# Varying a nanobody against a DUF4806 domain-containing protein

The target was a DUF4806 domain-containing protein from Clupeocephala.

Target sequence: MGEMAEGRTPASGPATNQGPFPVQLPITNEEDFNEAEALLKTEAVRQKMIARLAMVGGTSSTCMIRRMLAAALTNGLACKFSWAGKAYKHSEAKLPFRDTCLQDCMFVASRQCDRKLTQQTFSDIVKNWLRYAPWRAGGLKKN

Starting nanobody, numbered sequentially along the chain: EVQLVESGGGVVQPGGSLRLSCVASRINFSSSIMAWYRQTPGNQRDWLATIRTDGSTFYADSVKGRFTVSRDNAKNTVYLQMNSLRPEDTALYYCRDKNGNYWGQGTLVTVSS

Predicted starting complex, target first:
């Protein structure tokens, strides 16, 4: 006796990790960055950010990490950061990126796509991207 | 010109409650994401709470369970209900329209025993 399909999609409650994502990307200013950092202290929010960043993709780990950075930060905001946060002698003090929750999320997301990625390689890519932010579109020294 | 005007600050004892209000003018309030911040002297503004246009709310860990953000779109007003206040909640409290990046002037909350 054959089984008849009723042609009805089963009703299931939403059981997704895709509830409202609390961090709008890209982040455009320091105040929204500080909000994002506070939210990322919650493990559920952290995991949503990791998943969001891992979806960015790229043809190489370098490309992927640069695409994650650009998806997360406007270039104007990126100009306010350096890796370690040390002030350049005649410039404004920079915000440190090294110890941020967002940096950690990016590293974890990158490792999901490239299991051989070292923290040194990741940090070198991020340092370079931040260093040259003033020379990109929306930066202060775009020439 | 956009204006955000906070009110409801004052002096309260530890364990007490206050309700802050922020009335917005000349913004599309029903389409604005609104947030509350506080600041102590010599420090950056600390984010406290955000309320989105769909009514979803988000809180900093330091205030979760004690503070509640709400909005009344008919009155162009966002509220911060503050319960179980502590001396460390003493600060200047600001509302912010995140869409236009507008700030209020702040309202002072002092929690002292």
């Amino acid at each position: 006796m054959g089984e008849m399909a009723e042609g009805r999609t089963p009703a299931s409650g939403p059981a997704t990790n895709q509830g409202p994502f609390p961090v709008q990307l890209p982040i455009t200013n320091e105040e929204d960055f500080n909000e994002a950092e506070a939210l990322l202290k919650t493990e559920a929010v952290r995991q949503k950010m990791i998943a969001r960043l891992a979806m960015v993709g790229g043809t190489s780990s370098t490309c992927m990490i640069r695409r994650m950075l650009a998806a997360a930060l406007t270039n104007g905001l990126a100009c306010k950061f350096s890796w370690a946060g040390k002030a350049y002698k005649h410039s404004e003090a920079k915000l440190p990126f090294r110890d941020t929750c967002l940096q950690d999320c990016m590293f974890v997301a990158s490792r999901q796509c490239d299991r051989k990625l070292t923290q040194q390689t990741f940090s070198d890519i991020v340092k370079n991207w931040l260093r040259y932010a003033p020379w990109r579109a929306g930066g202060l020294k775009k020439n | 010109e956009v204006q955000l005007v906070e009110s409801g600050g004052g002096v309260v004892q530890p364990g007490g409650s206050l309700r802050l209000s922020c009335v917005a003018s000349r913004i599309n309030f029903s389409s604005s994401i609104m947030a509350w911040y506080r600041q102590t002297p010599g420090n950056q503004r600390d984010w406290l709470a955000t309320i989105r246009t769909d009514g979803s709310t988000f809180y900093a860990d330091s205030v979760k369970g004690r503070f509640t953000v709400s909005r009344d779109n008919a009155k162009n007003t966002v509220y911060l209900q503050m319960n179980s206040l502590r001396p460390e909640d003493t600060a200047l409290y600001y509302c912010r329209d995140k869409n236009g990046n507008y700030w209020g002037q702040g309202t002072l909350v002092t929690v002292s025993s």

All structures and binding changes described here were predicted by computation, not observed in experiments.

## 1. F58->Y

The binder's F58, in CDR2, rested against target P22 and L39. Set against the starting design, the F58->Y variant was predicted to bind about equally well. Tyrosine touched the same residues, suggesting that the ring did the work and the hydroxyl added little. The starting design remained the running best.

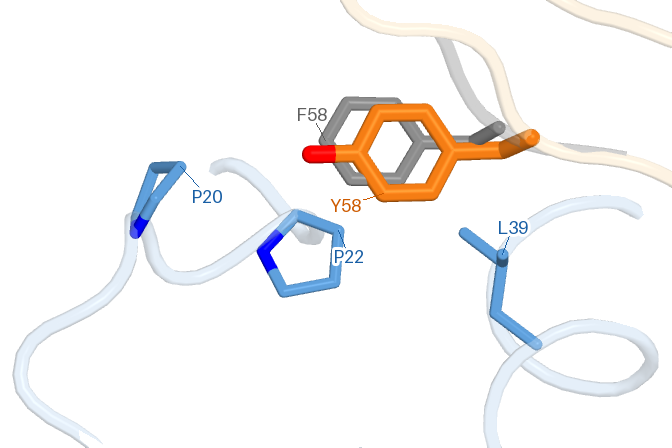
F58->Y beside target P20, P22 and L39, with the old side chain gray, the new one orange and target residues blue. These views use one predicted model apiece and draw its polar contacts as dashes; some don't hold up in repeat predictions, and the text doesn't count them.

## 2. K98->I

In CDR3, K98 formed salt bridges with target D32 and E35. The K98->I variant was expected to lose much of its affinity. It could not be placed reliably on the target, probably because isoleucine offered no charge to pair with those acidic residues.

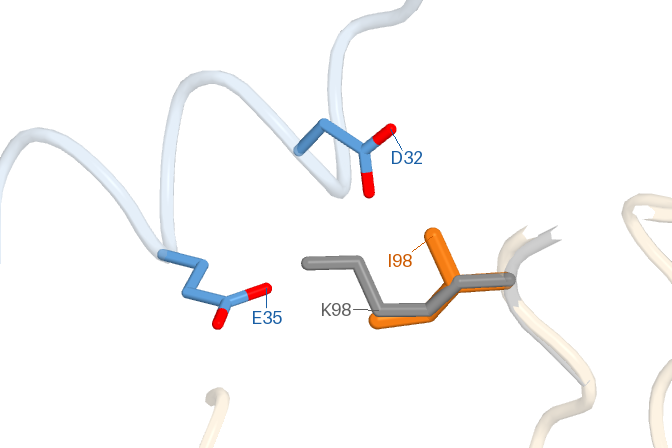
K98->I, overlaid on the earlier pose, with target D32 and E35.

## 3. T50->E + F58->L + N101->T

The binder's T50, in CDR2, hydrogen-bonded to target E35, and its F58 lay against target P22 and L39. N101, in CDR3, had no stable partner. In the T50->E + F58->L + N101->T variant, the modelled interaction was greatly weakened. No dependable binding geometry emerged. Glutamate may have repelled target E35, but the three effects could not be separated.

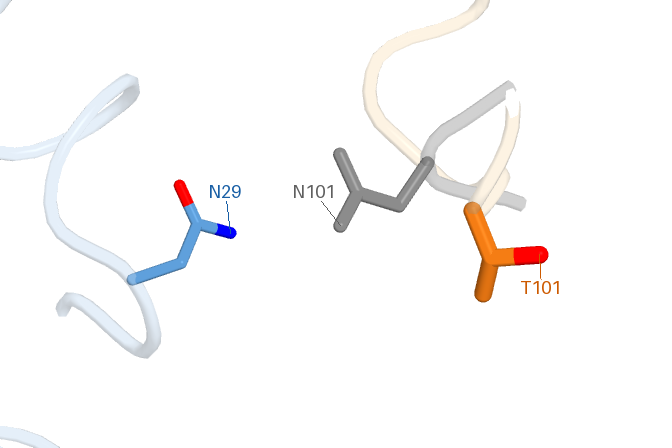
N101->T, overlaid on the earlier pose, with target N29.

## 4. K98->R

This change put arginine in place of the binder lysine that paired with target D32 and E35. Once K98->R was made, the predicted interaction was undermined, and the binder's placement became uncertain. The loss was smaller than with isoleucine, suggesting that positive charge helped but that arginine's broader tip fitted less well than lysine's.

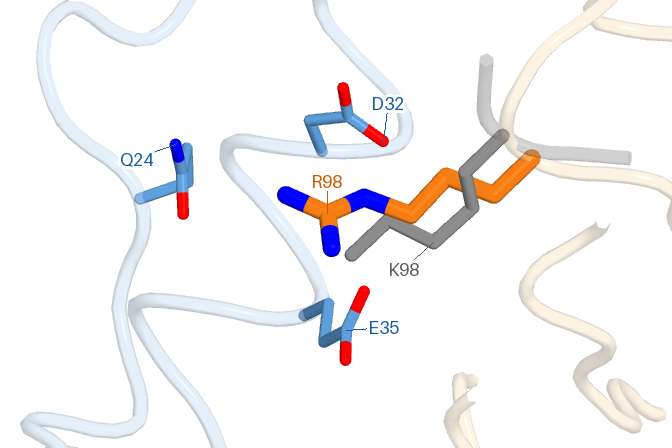
K98->R with target Q24, D32 and E35.

## 5. K98->T

Here a short, polar threonine replaced the binder lysine bridging target D32 and E35. K98->T amounted to a large downgrade in predicted binding. With no trustworthy arrangement to inspect, the likely explanation was that a hydroxyl supplied neither lysine's charge nor its reach.

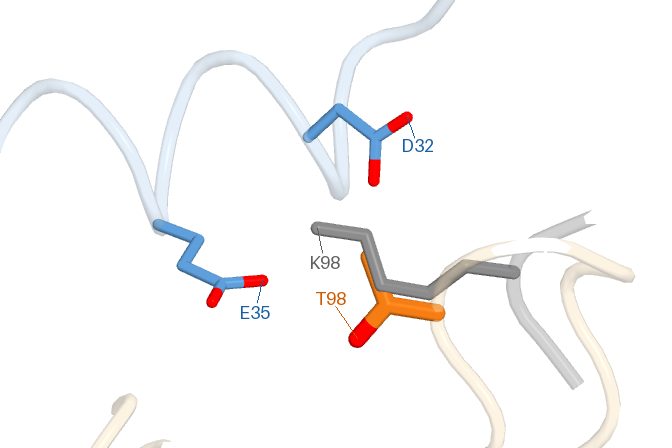
K98->T with target D32 and E35.

## 6. K98->F

An aromatic ring took the place of the same binder lysine, the partner of target D32 and E35. Compared with the running best, the K98->F variant was computed to bind far worse. Its position on the target was unresolved, and bulk seemed no substitute for charge.

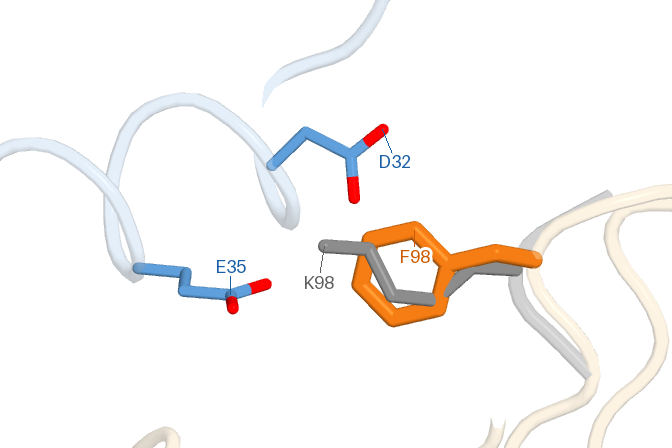
K98->F, overlaid on the earlier pose, with target D32 and E35.

## 7. I33->T + T50->P + K98->R

In CDR1, I33 only grazed target Q24. The binder's T50 hydrogen-bonded to target E35, and its K98 paired with target D32 and E35. The I33->T + T50->P + K98->R variant was predicted to suffer a large drop in affinity. It settled into no clear orientation. Because K98->R alone had cost less, the other changes probably added harm, perhaps through proline distorting the strand.

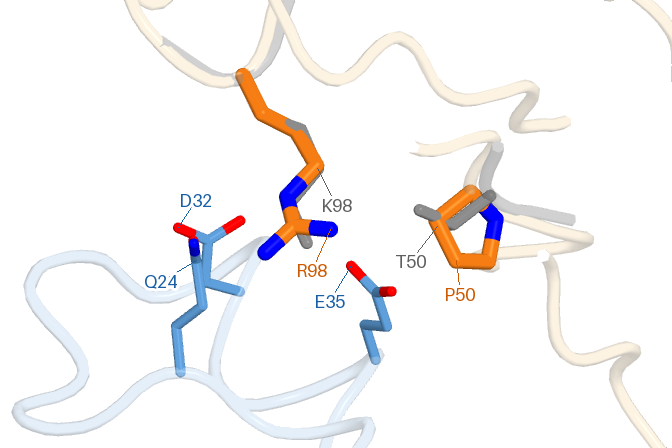
K98->R and T50->P, overlaid on the earlier pose, with target Q24, D32 and E35.

## 8. N101->D

The binder's N101 made no lasting contact with the target. In the N101->D variant, the computed interaction was weakened. The complex was too uncertain for contacts to explain why, though added negative charge may have been unwelcome near an acidic surface. The starting design was still the running best.

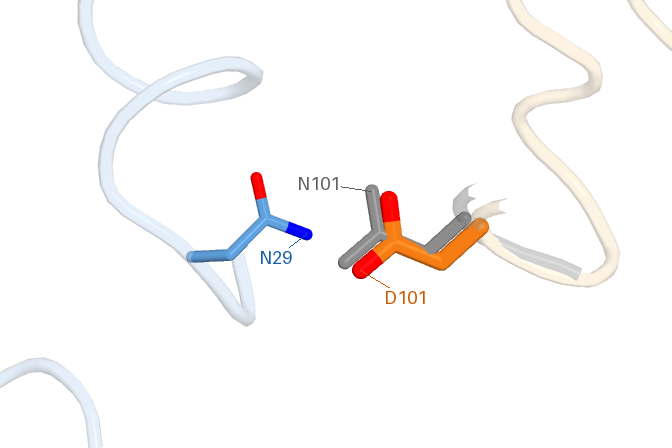
N101->D with target N29.

## 9. I33->Q

The binder's hydrophobic I33 only brushed the polar side chain of target Q24. Once I33->Q was made, the predicted interaction was greatly strengthened. Glutamine hydrogen-bonded to target Q24, while binder R52 gained packing against that residue and binder R96 against target E31. An amide can both donate and accept hydrogen bonds, so it probably turned a glancing contact into an anchor. This variant became the running best.

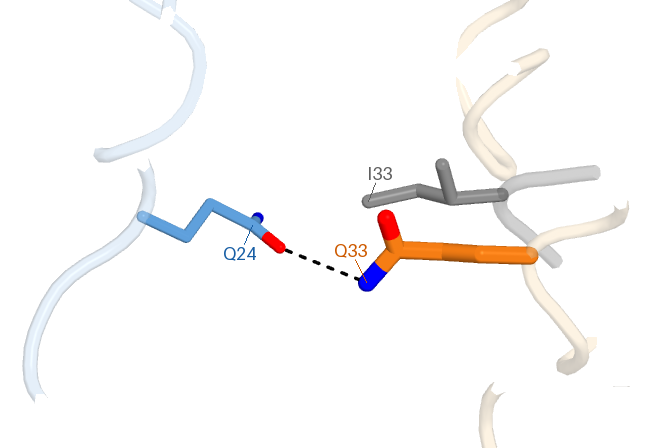
I33->Q with target Q24.

## 10. D54->S + R96->Y + K98->N

D54, in CDR2, had no consistent partner. R96, in CDR3, hydrogen-bonded to target N29, leaned on E31 and formed a salt bridge with D32, while binder K98 paired with target D32 and E35. D54->S + R96->Y + K98->N was a major downgrade to modelled binding.

The nanobody sat differently: its S54 skimmed target E31, its Y96 held no stable contact, and its N98 lightly touched target P22, L39 and V45. Removing both positive charges plausibly released CDR3 from the acidic patch.

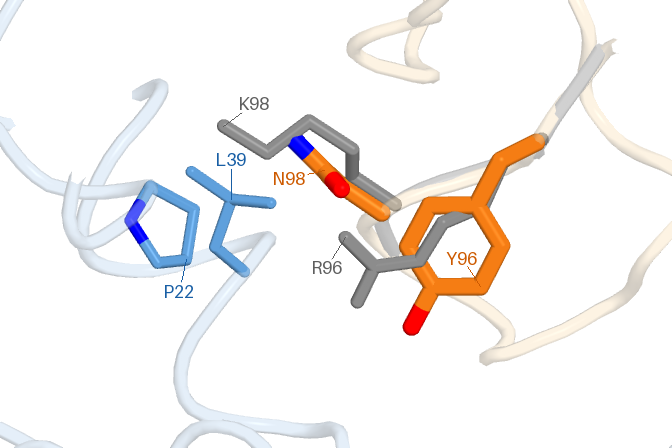
R96->Y and K98->N with target P22 and L39, the old binder overlaid on the new pose.

## 11. Q33->R + T50->I + D54->Y

The binder's Q33 and T50 hydrogen-bonded to target Q24 and E35 respectively, while its D54 lacked a regular contact. Weighed against the running best, the Q33->R + T50->I + D54->Y variant was predicted to bind far worse. No reliable complex emerged. Replacing both hydrogen-bonding residues may have mattered, but no single change could be blamed.

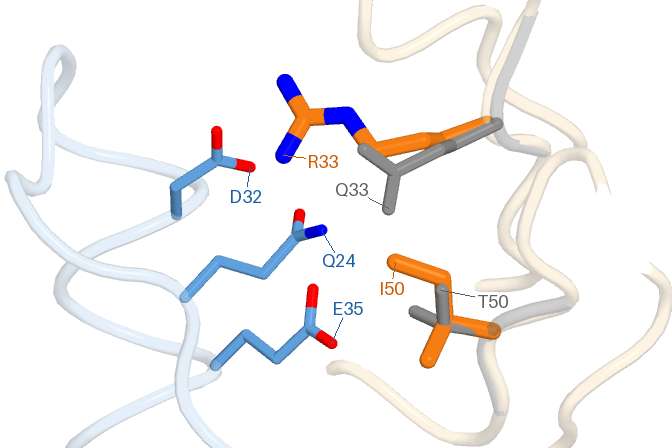
Q33->R and T50->I, overlaid on the earlier pose, with target Q24, D32 and E35.

## 12. K98->T

With Q33 in the binder, its K98 still formed salt bridges to target D32 and E35. On this background, the K98->T variant was again expected to lose much of its affinity, and its placement was unclear. The hydrogen bond to target Q24 apparently could not make up for the missing charge.

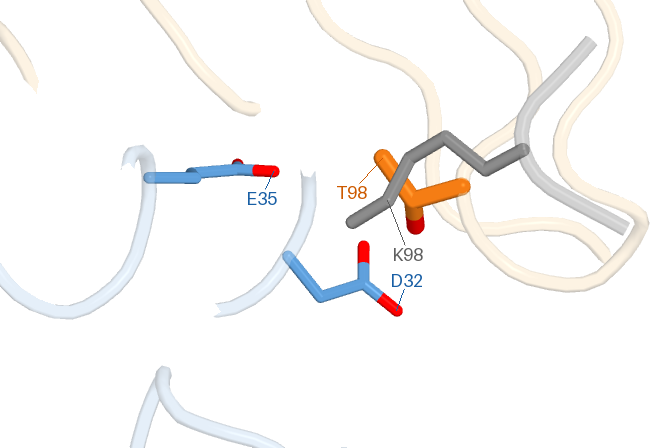
K98->T with target D32 and E35.

## 13. T50->R + D54->G + F58->V

Within CDR2, T50 hydrogen-bonded to target E35, D54 had no persistent contact, and F58 rested on target P22. In the T50->R + D54->G + F58->V variant, the predicted interaction was sharply weakened.

Binder R50 formed a salt bridge with target E35 and a hydrogen bond to the P22 backbone, and binder V58 met target L39. Framework Y37, R45 and W47 gained hydrogen bonds along the target helix. However, binder Q33 and R52 lost their hold on target Q24, and R52 its bond to the target's P22 backbone. These losses, perhaps with that of the aromatic ring, seemed to outweigh the new contacts.

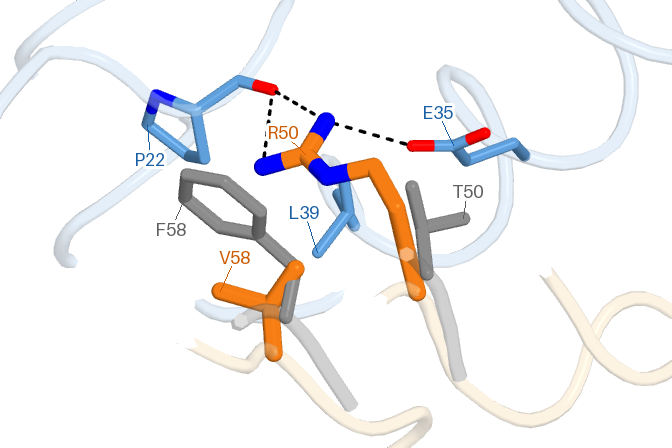
F58->V and T50->R with target P22, E35 and L39.

## 14. S32->N + R52->Q + F58->Y

The running best still carried only I33->Q. Its S32, in CDR1, had no stable partner, its R52, in CDR2, hydrogen-bonded to the target's P22 backbone and lay against Q24, and its F58 touched target P22. Once S32->N + R52->Q + F58->Y was made, the modelled interaction was strengthened.

The nanobody shifted, with its N32 still unengaged. Its Q52 hydrogen-bonded to the target's P20 backbone and nestled against P20 and P22, while its Y58 spread across target P22, L39, T42 and V45. Framework Y37 gained a hydrogen bond to target E35 as binder T50 lost one, and binder R96 let go of target N29 and E31.

Broader hydrophobic packing may have explained the gain. Since F58->Y alone had been neutral in the starting design, any benefit from it probably depended on its surroundings. All three changes were carried forward.

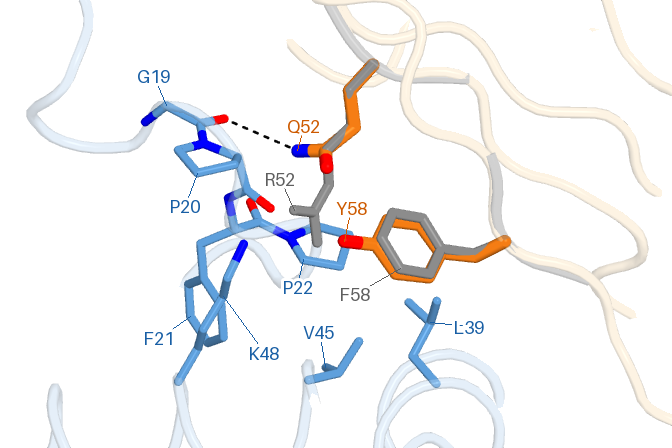
R52->Q and F58->Y with target P20, F21, P22, L39 and V45, the old binder overlaid on the new pose.

## 15. N28->P + Q52->L + G100->N

Neither N28 in CDR1 nor G100 in CDR3 steadily engaged the target. Binder Q52 touched target P20 and P22 and hydrogen-bonded to the P20 backbone. N28->P + Q52->L + G100->N counted as an upgrade to predicted binding, and all three changes were kept.

Leucine retained the packing without the hydrogen bond, and binder P28 and N100 found no regular partners. Binder R45 lost packing against target E31, and binder K98 lost a backbone hydrogen bond to target Q24. The contacts alone did not explain the gain: leucine may have suited the nonpolar proline rings, or the other changes may have steadied the loops.

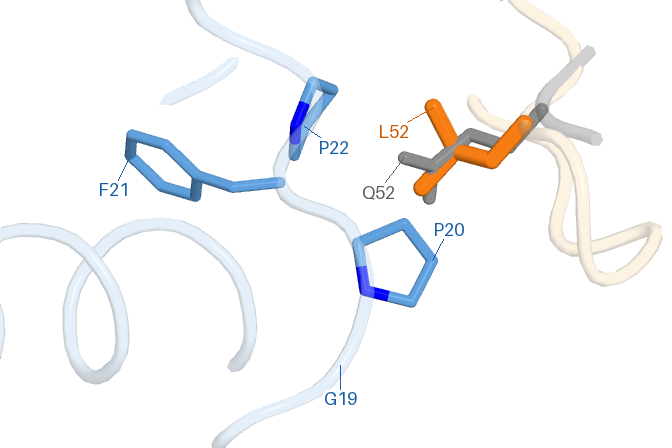
Q52->L with target G19, P20, F21 and P22.

## What the target wanted from a binder

The best design overall carried N28->P + S32->N + I33->Q + R52->L + F58->Y + G100->N. It was predicted to bind far better than the start, with a confidently modelled interface.

Final sequence: EVQLVESGGGVVQPGGSLRLSCVASRIPFSSNQMAWYRQTPGNQRDWLATILTDGSTYYADSVKGRFTVSRDNAKNTVYLQMNSLRPEDTALYYCRDKNNNYWGQGTLVTVSS

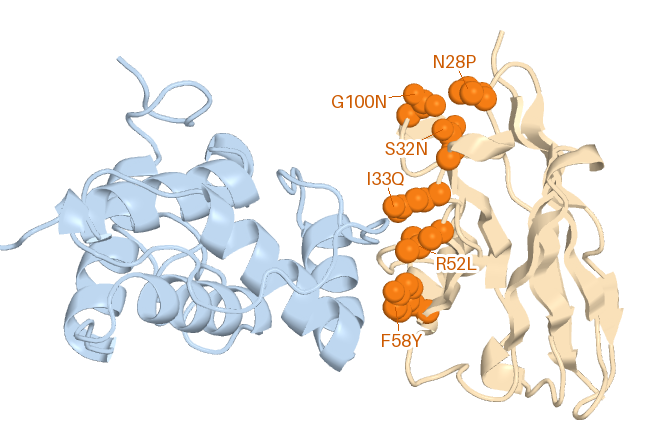
The whole final complex, with the target pale blue, the binder pale orange and side chains that differ from the start as orange spheres.

The predictions favored positive charge facing the target's acidic helix. Binder R96 paired with target D32 and E35, binder K98 with E35, and framework R45 with E31. Lysine outperformed every replacement tried at 98, even arginine. Polar partners completed this side of the interface: framework Y37 hydrogen-bonded to target E35, and binder Q33, the only change shown to help on its own, to target Q24 and the F21 backbone.

For the nonpolar surface, the predictions favored an aromatic ring at binder position 58, over target P22 and L39, alongside framework W47 against target E35, A38 and L39. Leucine at binder position 52 sat well against target P20 and P22, though it was tested only in combination.

They argued against removing CDR3's positive charges, adding acidic residues near the interface, and trading away the contacts with target Q24 for new bonds elsewhere.